# Side-chain replacements in a minibinder for ribosomal protein eL31

The target is large ribosomal subunit protein eL31.

Target sequence: MAPKNEKKSRSTINEVVTREYTIHIHARIRGIGSKKRAPRAIDEIKKFAKIQMKTNDVRVDTKLNKFIWSKGIKNVPYRVRVRLSRRRNEDEDSAQKLYTLCTYVPCTNFHGLTNVNVDSEE

Starting binder sequence: DEEIEERAQKLLSQLVNKYEKDPKSSFELAEEVLKSEKDAKEAQKLVHRSLKAEKGYKKKETVKSLNDLDDAFNDLWDFLEEVLEEQQ

Predicted complex (target, then binder):
């Protein structure tokens, strides 16, 4: 039996939602020093998620972090496909009611890919 | 393939960086590598659009400006890959 107190969001801003995006990392880091690129790329992915999902609490999955660092601190991938999953924060003391988890979507062909909503069946 | 993607990636970076300093030098590189004045003109147009979107995003970080940035760079990247792939 599903818990009686669990509900879908009562407003669109509070909804649990999952979306996929292609992030052009190069455009965001091309002007910074090479020794700072991988950390900055992670920061830019978090900023992307904050803007798109309207949450201040953003968490980056280990596989995504490993992908960004996969060629070292200086040779950051130019593009990455990510899945942003906005969920309710279960910490009662948190001022942030929602958080977004950024996960890595393996992708070898970016042509024709658009930003899409994904069912949250998983 | 991976070689085409890597060549397109390098060219994109060079065209964008040169355009910021001197659009003429960016056009000349595009013409040299793409081997077509028509394609070099299109690349130049896409580079300009990408840099304009980048400036817009840096000025005001909104969903719209963020999407404009990624759309512009995606279009530039796809164009360069397509032209380079046709040269094989």
């Amino acid at each position: 039996m599903a818990p009686k107190n669990e509900k879908k969001s009562r407003s669109t801003i509070n909804e649990v939602v999952t979306r996929e995006y292609t992030i052009h990392i190069h455009a965001r880091i091309r002007g910074i020093g090479s020794k700072k690129r991988a950390p900055r790329a992670i920061d830019e992915i978090k900023k992307f998620a904050k803007i798109q999902m309207k949450t201040n609490d953003v968490r980056v999955d280990t596989k995504l972090n490993k992908f960004i660092w996969s060629k070292g601190i200086k040779n950051v991938p130019y593009r990455v496909r990510v899945r942003l999953s906005r969920r309710r924060n279960e910490d009662e003391d948190s001022a942030q009611k929602l958080y977004t988890l950024c996960t890595y979507v393996p992708c070898t062909n970016f042509h024709g890919l658009t930003n899409v909503n994904v069912d949250s069946e998983e | 393939d991976e070689e085409i993607e890597e060549r397109a990636q390098k060219l994109l970076s060079q065209l964008v960086n040169k355009y910021e300093k001197d659009p003429k030098s960016s056009f000349e590189l595009a013409e040299e590598v793409l081997k077509s004045e028509k394609d070099a003109k299109e690349a130049q147009k896409l580079v300009h659009r990408s840099l304009k979107a980048e400036k817009g995003y840096k000025k005001k970080e909104t969903v719209k400006s963020l999407n404009d940035l990624d759309d512009a760079f995606n279009d530039l990247w796809d164009f360069l890959e397509e032209v380079l792939e046709e040269q094989q």

All structures and binding effects here are computed predictions that experiments would have to confirm.

## Leu66Ser and Trp77Gln

Q: I need a binder at least as good as the baseline, the best design so far. Does the Leu66Ser/Trp77Gln variant clear that bar?

A: No, it is predicted to fall far short. In the binder's fourth helix, Leu66 rests against target Phe48, Ile51 and Gln52, and Trp77 against target Tyr78 and Arg79. With smaller, polar side chains at both positions, the binder cannot be placed reliably. Either replacement could be responsible.

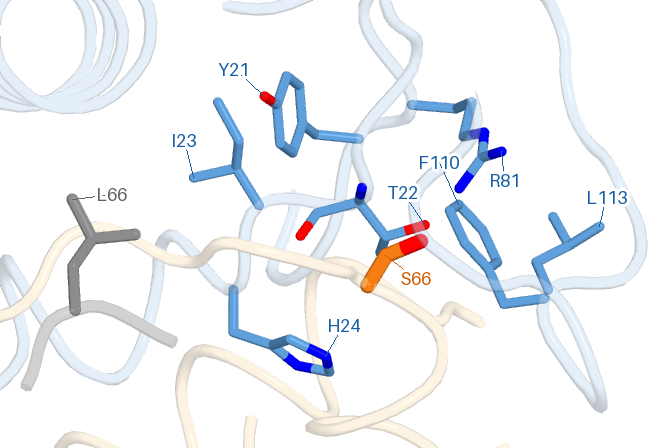
Leu66Ser overlaid on the baseline pose, with target Thr22, Ile23 and His24; the old side chain is gray, the new one orange and target residues blue. These views use one predicted model apiece and draw its polar contacts as dashes; the text follows the consensus of the predictions, so the two can differ.

## Gln9Leu and Asp78Ser

Q: Is Gln9Leu with Asp78Ser likely to harm binding?

A: Yes, likely very harmful. Gln9, in the binder's first helix, touches target Tyr78, while Asp78, in the fourth, meets target His111 and forms a salt bridge with Arg79. The variant has no dependable binding geometry. Losing the charge pair is a plausible cause, though Gln9Leu may contribute.

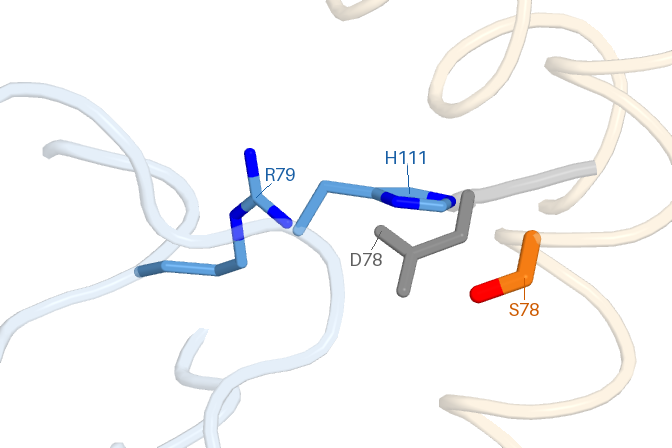
Asp78Ser with target Arg79 and His111.

## Val63Ala

Q: Does Val63Ala disrupt the binder's association with the target?

A: Yes, predicted association is weakened. Val63, early in the binder's fourth helix, sits against target Ile51, whereas alanine only grazes Ile51 and Gln52. Binder Asn67 gains a hydrogen bond to target Asn115, but binder Asp70 and Asn74 lose their packing against target His24. Alanine is probably too short to cover this hydrophobic spot.

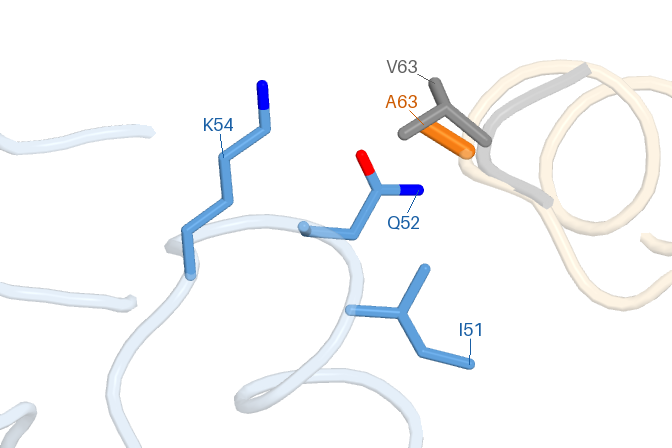
Val63Ala with target Ile51, Gln52 and Lys54.

## Leu12Ile and Leu66Gly

Q: Pick the word for the Leu12Ile/Leu66Gly variant's binding: stronger or weaker?

A: Much weaker, by prediction, with no trustworthy arrangement on the target. Leu12, in the binder's first helix, only brushes target His26, so suspicion falls mainly on Leu66Gly. Glycine removes the side chain that meets target Phe48, Ile51 and Gln52, and it also tends to destabilize helices.

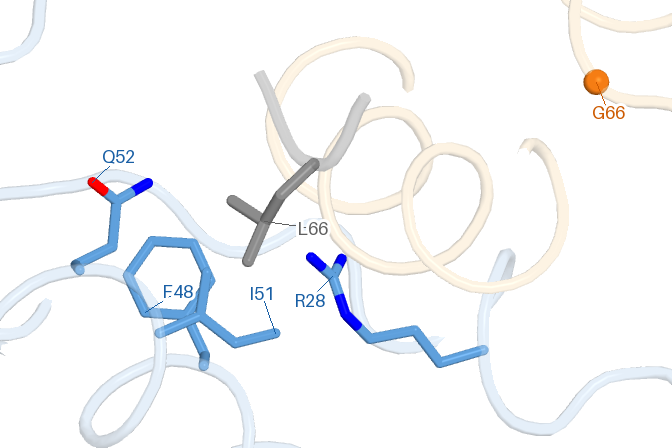
Leu66Gly overlaid on the baseline pose, with target Phe48, Ile51 and Gln52.

## Val16Leu and Glu86Ala

Q: Is binding impaired by Val16Leu with Glu86Ala?

A: Not at all; predicted binding is greatly enhanced, and this variant becomes the baseline. Val16, in the binder's first helix, lies against target Arg30, which leucine touches only lightly here. Binder position 86, late in the fourth helix, makes no lasting contact before or after. A new salt bridge from binder Glu5 to target Arg79 may help, but the contacts at the replaced positions do not explain the gain, and neither replacement can be credited alone.

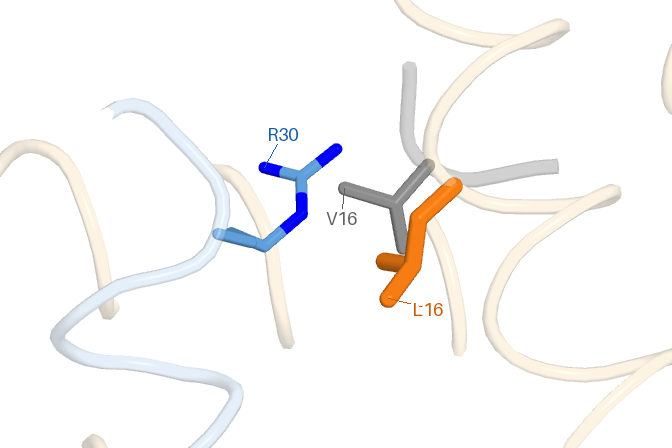
Val16Leu with target Arg30.

## Gln9Leu and Phe73Met

Q: Does the Gln9Leu/Phe73Met variant at least match the baseline?

A: No, its predicted binding falls far short, and its placement is uncertain. Phe73, in the binder's fourth helix, lies against target His24 and Ala27, and flexible methionine may substitute poorly for that flat ring. However, Gln9Leu also alters a contact with target Tyr78, so the cause is unresolved.

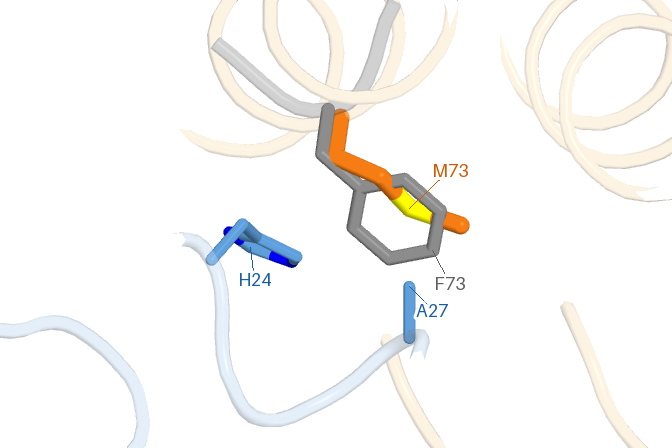
Phe73Met with target His24 and Ala27.

## Leu66Ser

Q: Is Leu66Ser alone likely to be harmful to binding?

A: Yes, likely very harmful. This replacement is enough to leave the binder without a credible docked position. Leucine offers a nonpolar surface to target Phe48, Ile51 and Gln52, and small, polar serine probably leaves that largely hydrophobic patch unfilled.

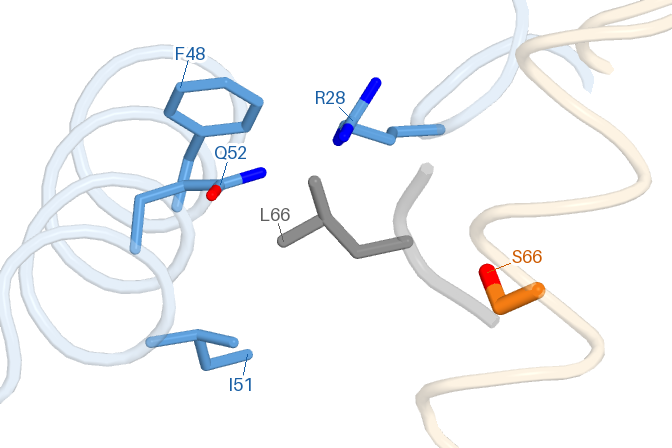
Leu66Ser overlaid on the baseline pose, with target Arg28, Phe48, Ile51 and Gln52.

## Leu16Trp and Leu69Trp

Q: Do Leu16Trp and Leu69Trp disrupt association with the target?

A: Yes, modelled association is severely disrupted. Binder Trp16 contacts target Ala27 and Arg30, more than leucine does, and fourth-helix Trp69 keeps leucine's contacts with target Ala27 and Arg28. Packing also increases at some other positions, but hydrogen bonds disappear from binder Asn17 to target Arg30 and from binder Asp70 to the target His24 backbone. One or both bulky rings may push these polar partners out of alignment.

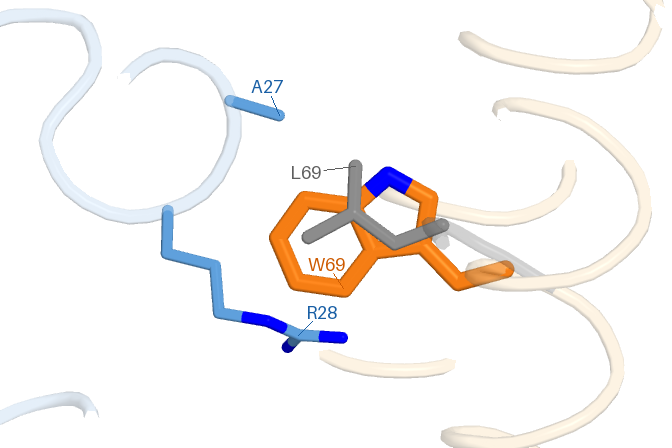
Leu69Trp with target Ala27 and Arg28.

## Glu54Tyr and Phe73Ile

Q: Is the Glu54Tyr/Phe73Ile variant's binding stronger or weaker?

A: Far weaker, as computed, and no convincing complex emerges. Glu54, in the binder's third helix, forms a salt bridge with target Arg30 that neutral tyrosine cannot make. Isoleucine removes the binder's aromatic ring beside target His24 and Ala27. Either loss could account for the result.

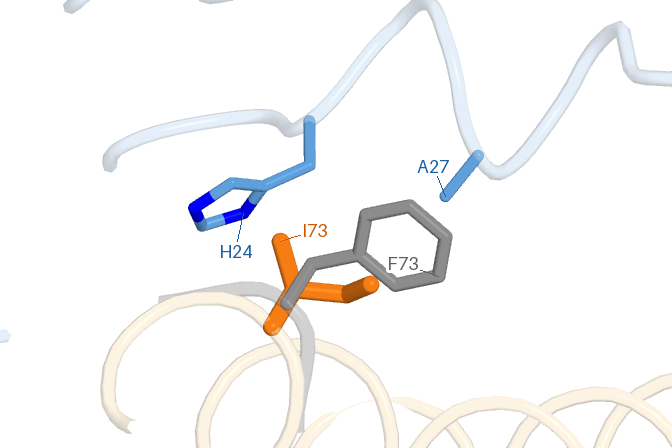
Phe73Ile with target His24 and Ala27.

## Val63Ile and Asp70Ala

Q: Is binding impaired by Val63Ile with Asp70Ala?

A: Yes, predicted binding is heavily impaired, and the binder's position is unclear. Asp70, in its fourth helix, rests against target His24, hydrogen-bonds to that residue's backbone and forms a salt bridge with target Arg28. Alanine can make neither polar interaction. That seems more disruptive than a slightly larger side chain beside target Ile51, though the effects are not separated.

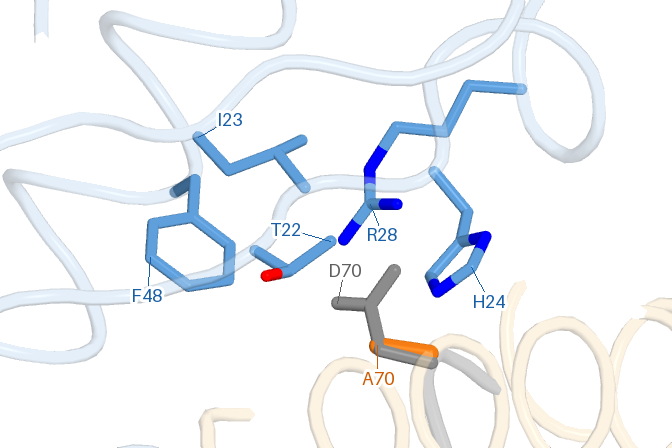
Asp70Ala overlaid on the baseline pose, with target His24 and Arg28.

## Leu66Phe and Trp77Glu

Q: I need to equal or beat the baseline. Does the Leu66Phe/Trp77Glu variant qualify?

A: No, it is predicted to miss by a wide margin, with no well-defined binding mode. Phenylalanine may fit poorly in leucine's place against target Phe48, Ile51 and Gln52. Glutamate removes a ring that contacts target His24, Tyr78 and Arg79 in this baseline, and any attraction to Arg79 fails to rescue the pair.

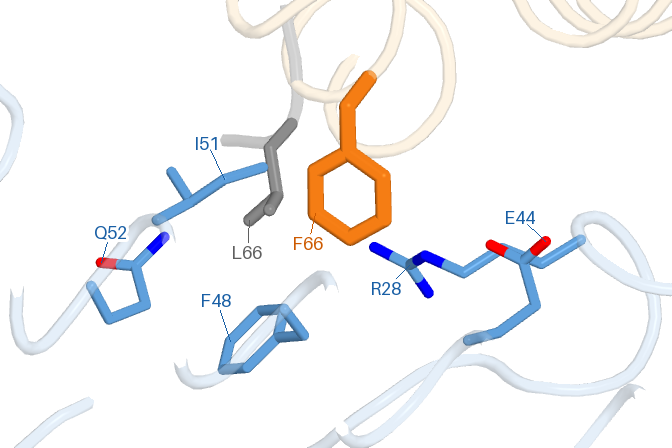
Leu66Phe with target Phe48, Ile51 and Gln52.

## Leu66Ser and Trp77Gln on the current baseline

Q: Is Leu66Ser with Trp77Gln likely to be harmful now that the binder carries Leu16 and Ala86?

A: Yes, likely very harmful again, and the binder cannot be positioned with confidence. Leu66Ser alone already causes a large predicted loss, presumably by uncovering target Phe48 and Ile51, so this variant says little about Trp77Gln.

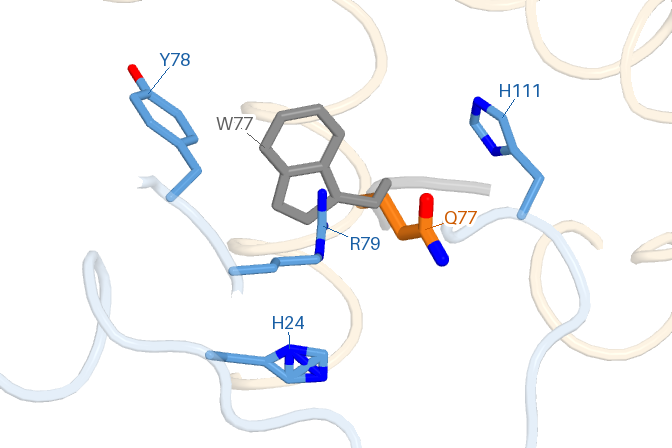
Trp77Gln with target His24, Tyr78, Arg79 and His111.

## Asp70Asn

Q: Does Asp70Asn disrupt the binder's association with the target?

A: Yes, predicted association is strongly disrupted. Asparagine hydrogen-bonds to the backbone of target Thr22, giving up aspartate's contacts with His24 and its salt bridge to Arg28. Binder Leu69 also loses contact with target Ala27 and Arg28, and a new hydrogen bond from binder Asn74 to target His24 does not compensate. Since asparagine and aspartate are similar in size, the negative charge appears to matter.

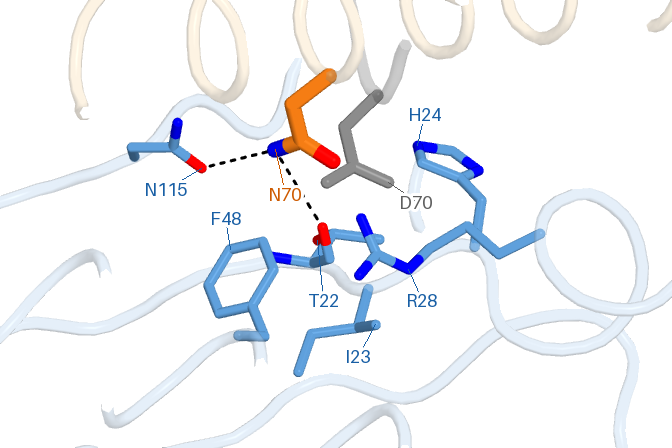
Asp70Asn with target Thr22, His24 and Arg28.

## Trp77Gln

Q: Pick the word for binding with Trp77Gln alone: stronger or weaker?

A: Stronger, by prediction, and this variant becomes the baseline. Tryptophan leans on target His24, Tyr78 and Arg79; glutamine stays against Arg79 and hydrogen-bonds to His24. Binder Ser13 gains hydrogen bonds to target His26 and Tyr78, and binder Asn74 to the target Thr22 backbone. The smaller amide may allow a better polar fit, outweighing the loss of binder Glu5's salt bridge to target Arg79 and binder Asp70's packing against target His24. Pairing it with Leu66Ser apparently masks this benefit.

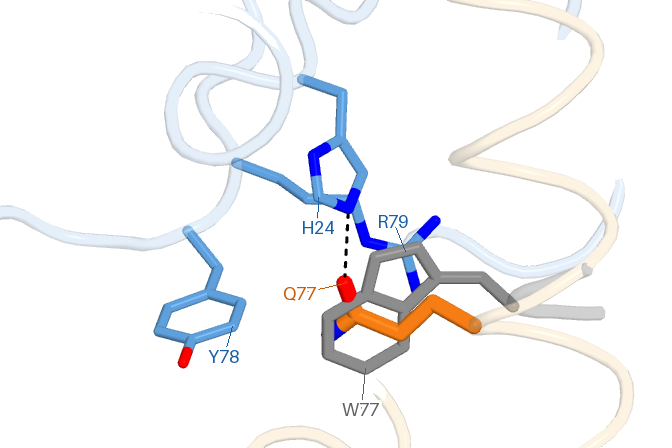
Trp77Gln with target His24, Tyr78 and Arg79.

## Leu69Trp

Q: Is binding impaired by Leu69Trp alone?

A: Yes, computed binding is greatly impaired. Tryptophan still meets target Ala27 and Arg28, but binder Ser13 loses its hydrogen bonds to target His26 and Tyr78. Binder Tyr57 trades a hydrogen bond to target Glu44 for contact with Ile51. The extra bulk probably shifts how the binder sits.

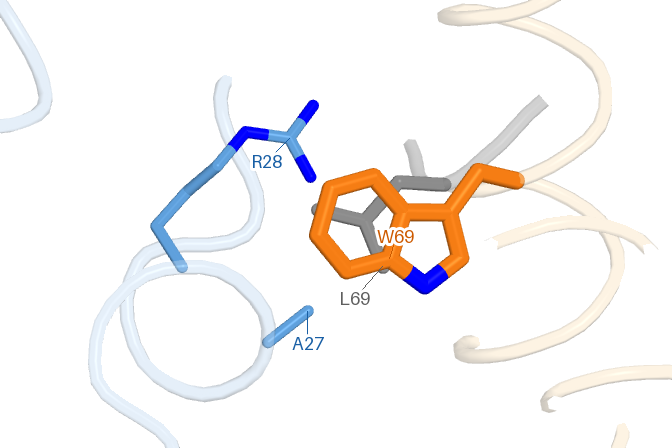
Leu69Trp beside target Ala27 and Arg28.

## Leu69Gly and Asp78Asn

Q: Does the Leu69Gly/Asp78Asn variant clear the bar set by the baseline?

A: No, it is expected to fall far short, and no reliable complex is modelled. Glycine removes the side chain facing target Ala27 and Arg28 and may loosen the helix. Asparagine removes the charge paired with target Arg79. Either or both could be to blame.

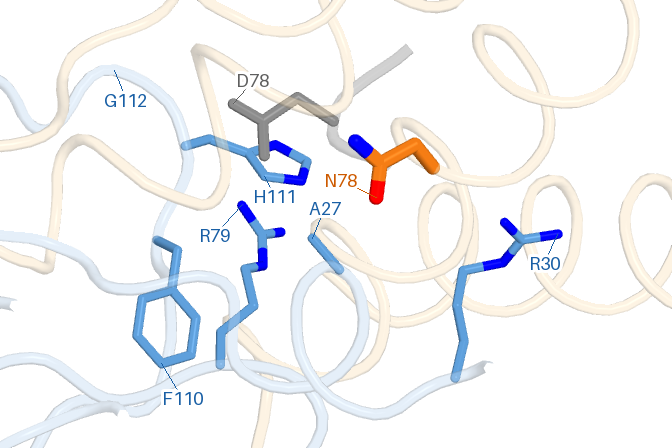
Asp78Asn overlaid on the baseline pose, with target Arg79, Phe110 and His111.

## Thr62Ser

Q: Is Thr62Ser likely to be harmful to binding?

A: No, likely neutral, and the baseline keeps threonine. Binder position 62 lies in the loop before the fourth helix, where either side chain only skims target Ile51. Threonine's extra methyl group seems to contribute little.

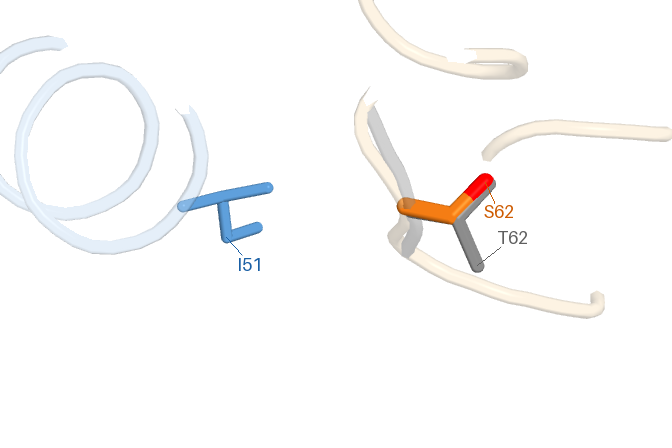
Thr62Ser with target Ile51.

## The design with Val16Leu, Trp77Gln and Glu86Ala

The best design carries these three replacements. It is predicted to bind far better than the starting binder, with a confidently modelled interface.

Final binder sequence: DEEIEERAQKLLSQLLNKYEKDPKSSFELAEEVLKSEKDAKEAQKLVHRSLKAEKGYKKKETVKSLNDLDDAFNDLQDFLEEVLEAQQ

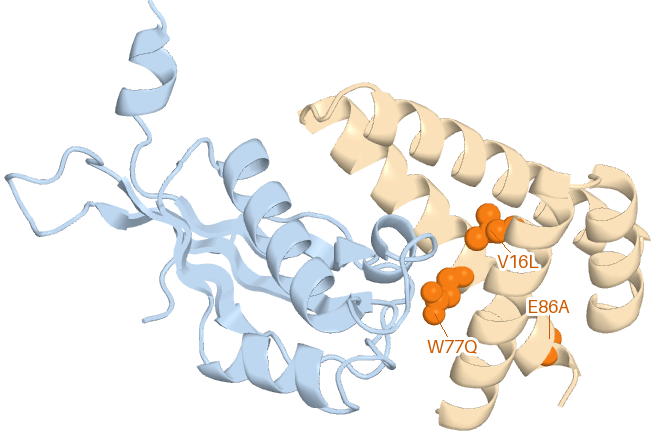
The final complex, with the target pale blue, the binder pale orange and the side chains that differ from the start as orange spheres.

## What this target wants from a binder

The predictions favor a fourth helix with medium-sized hydrophobic side chains: Val63 against target Ile51, Leu66 against target Phe48, Ile51 and Gln52, and Leu69 against target Ala27 and Arg28. They also favor negatively charged Asp70 facing target Arg28 and the His24 backbone, and glutamine over tryptophan at binder position 77, beside target His24. A single replacement supports each of these preferences.

Binder Phe73 against target His24 and Ala27, Asp78 against target Arg79, Glu54 against target Arg30 and Gln9 against target Tyr78 look worth keeping, although the evidence comes only from paired replacements. Binder Leu16 and Ala86 are likewise favored only as a pair. In the final model, binder Asn17 and Glu20 also engage target Arg30, and binder Glu81 pairs with target Arg79.

The predictions argue against shrinking binder Val63 or Leu66, neutralizing Asp70, or putting tryptophan at position 69, where added bulk keeps the local contacts but appears to cost hydrogen bonds elsewhere.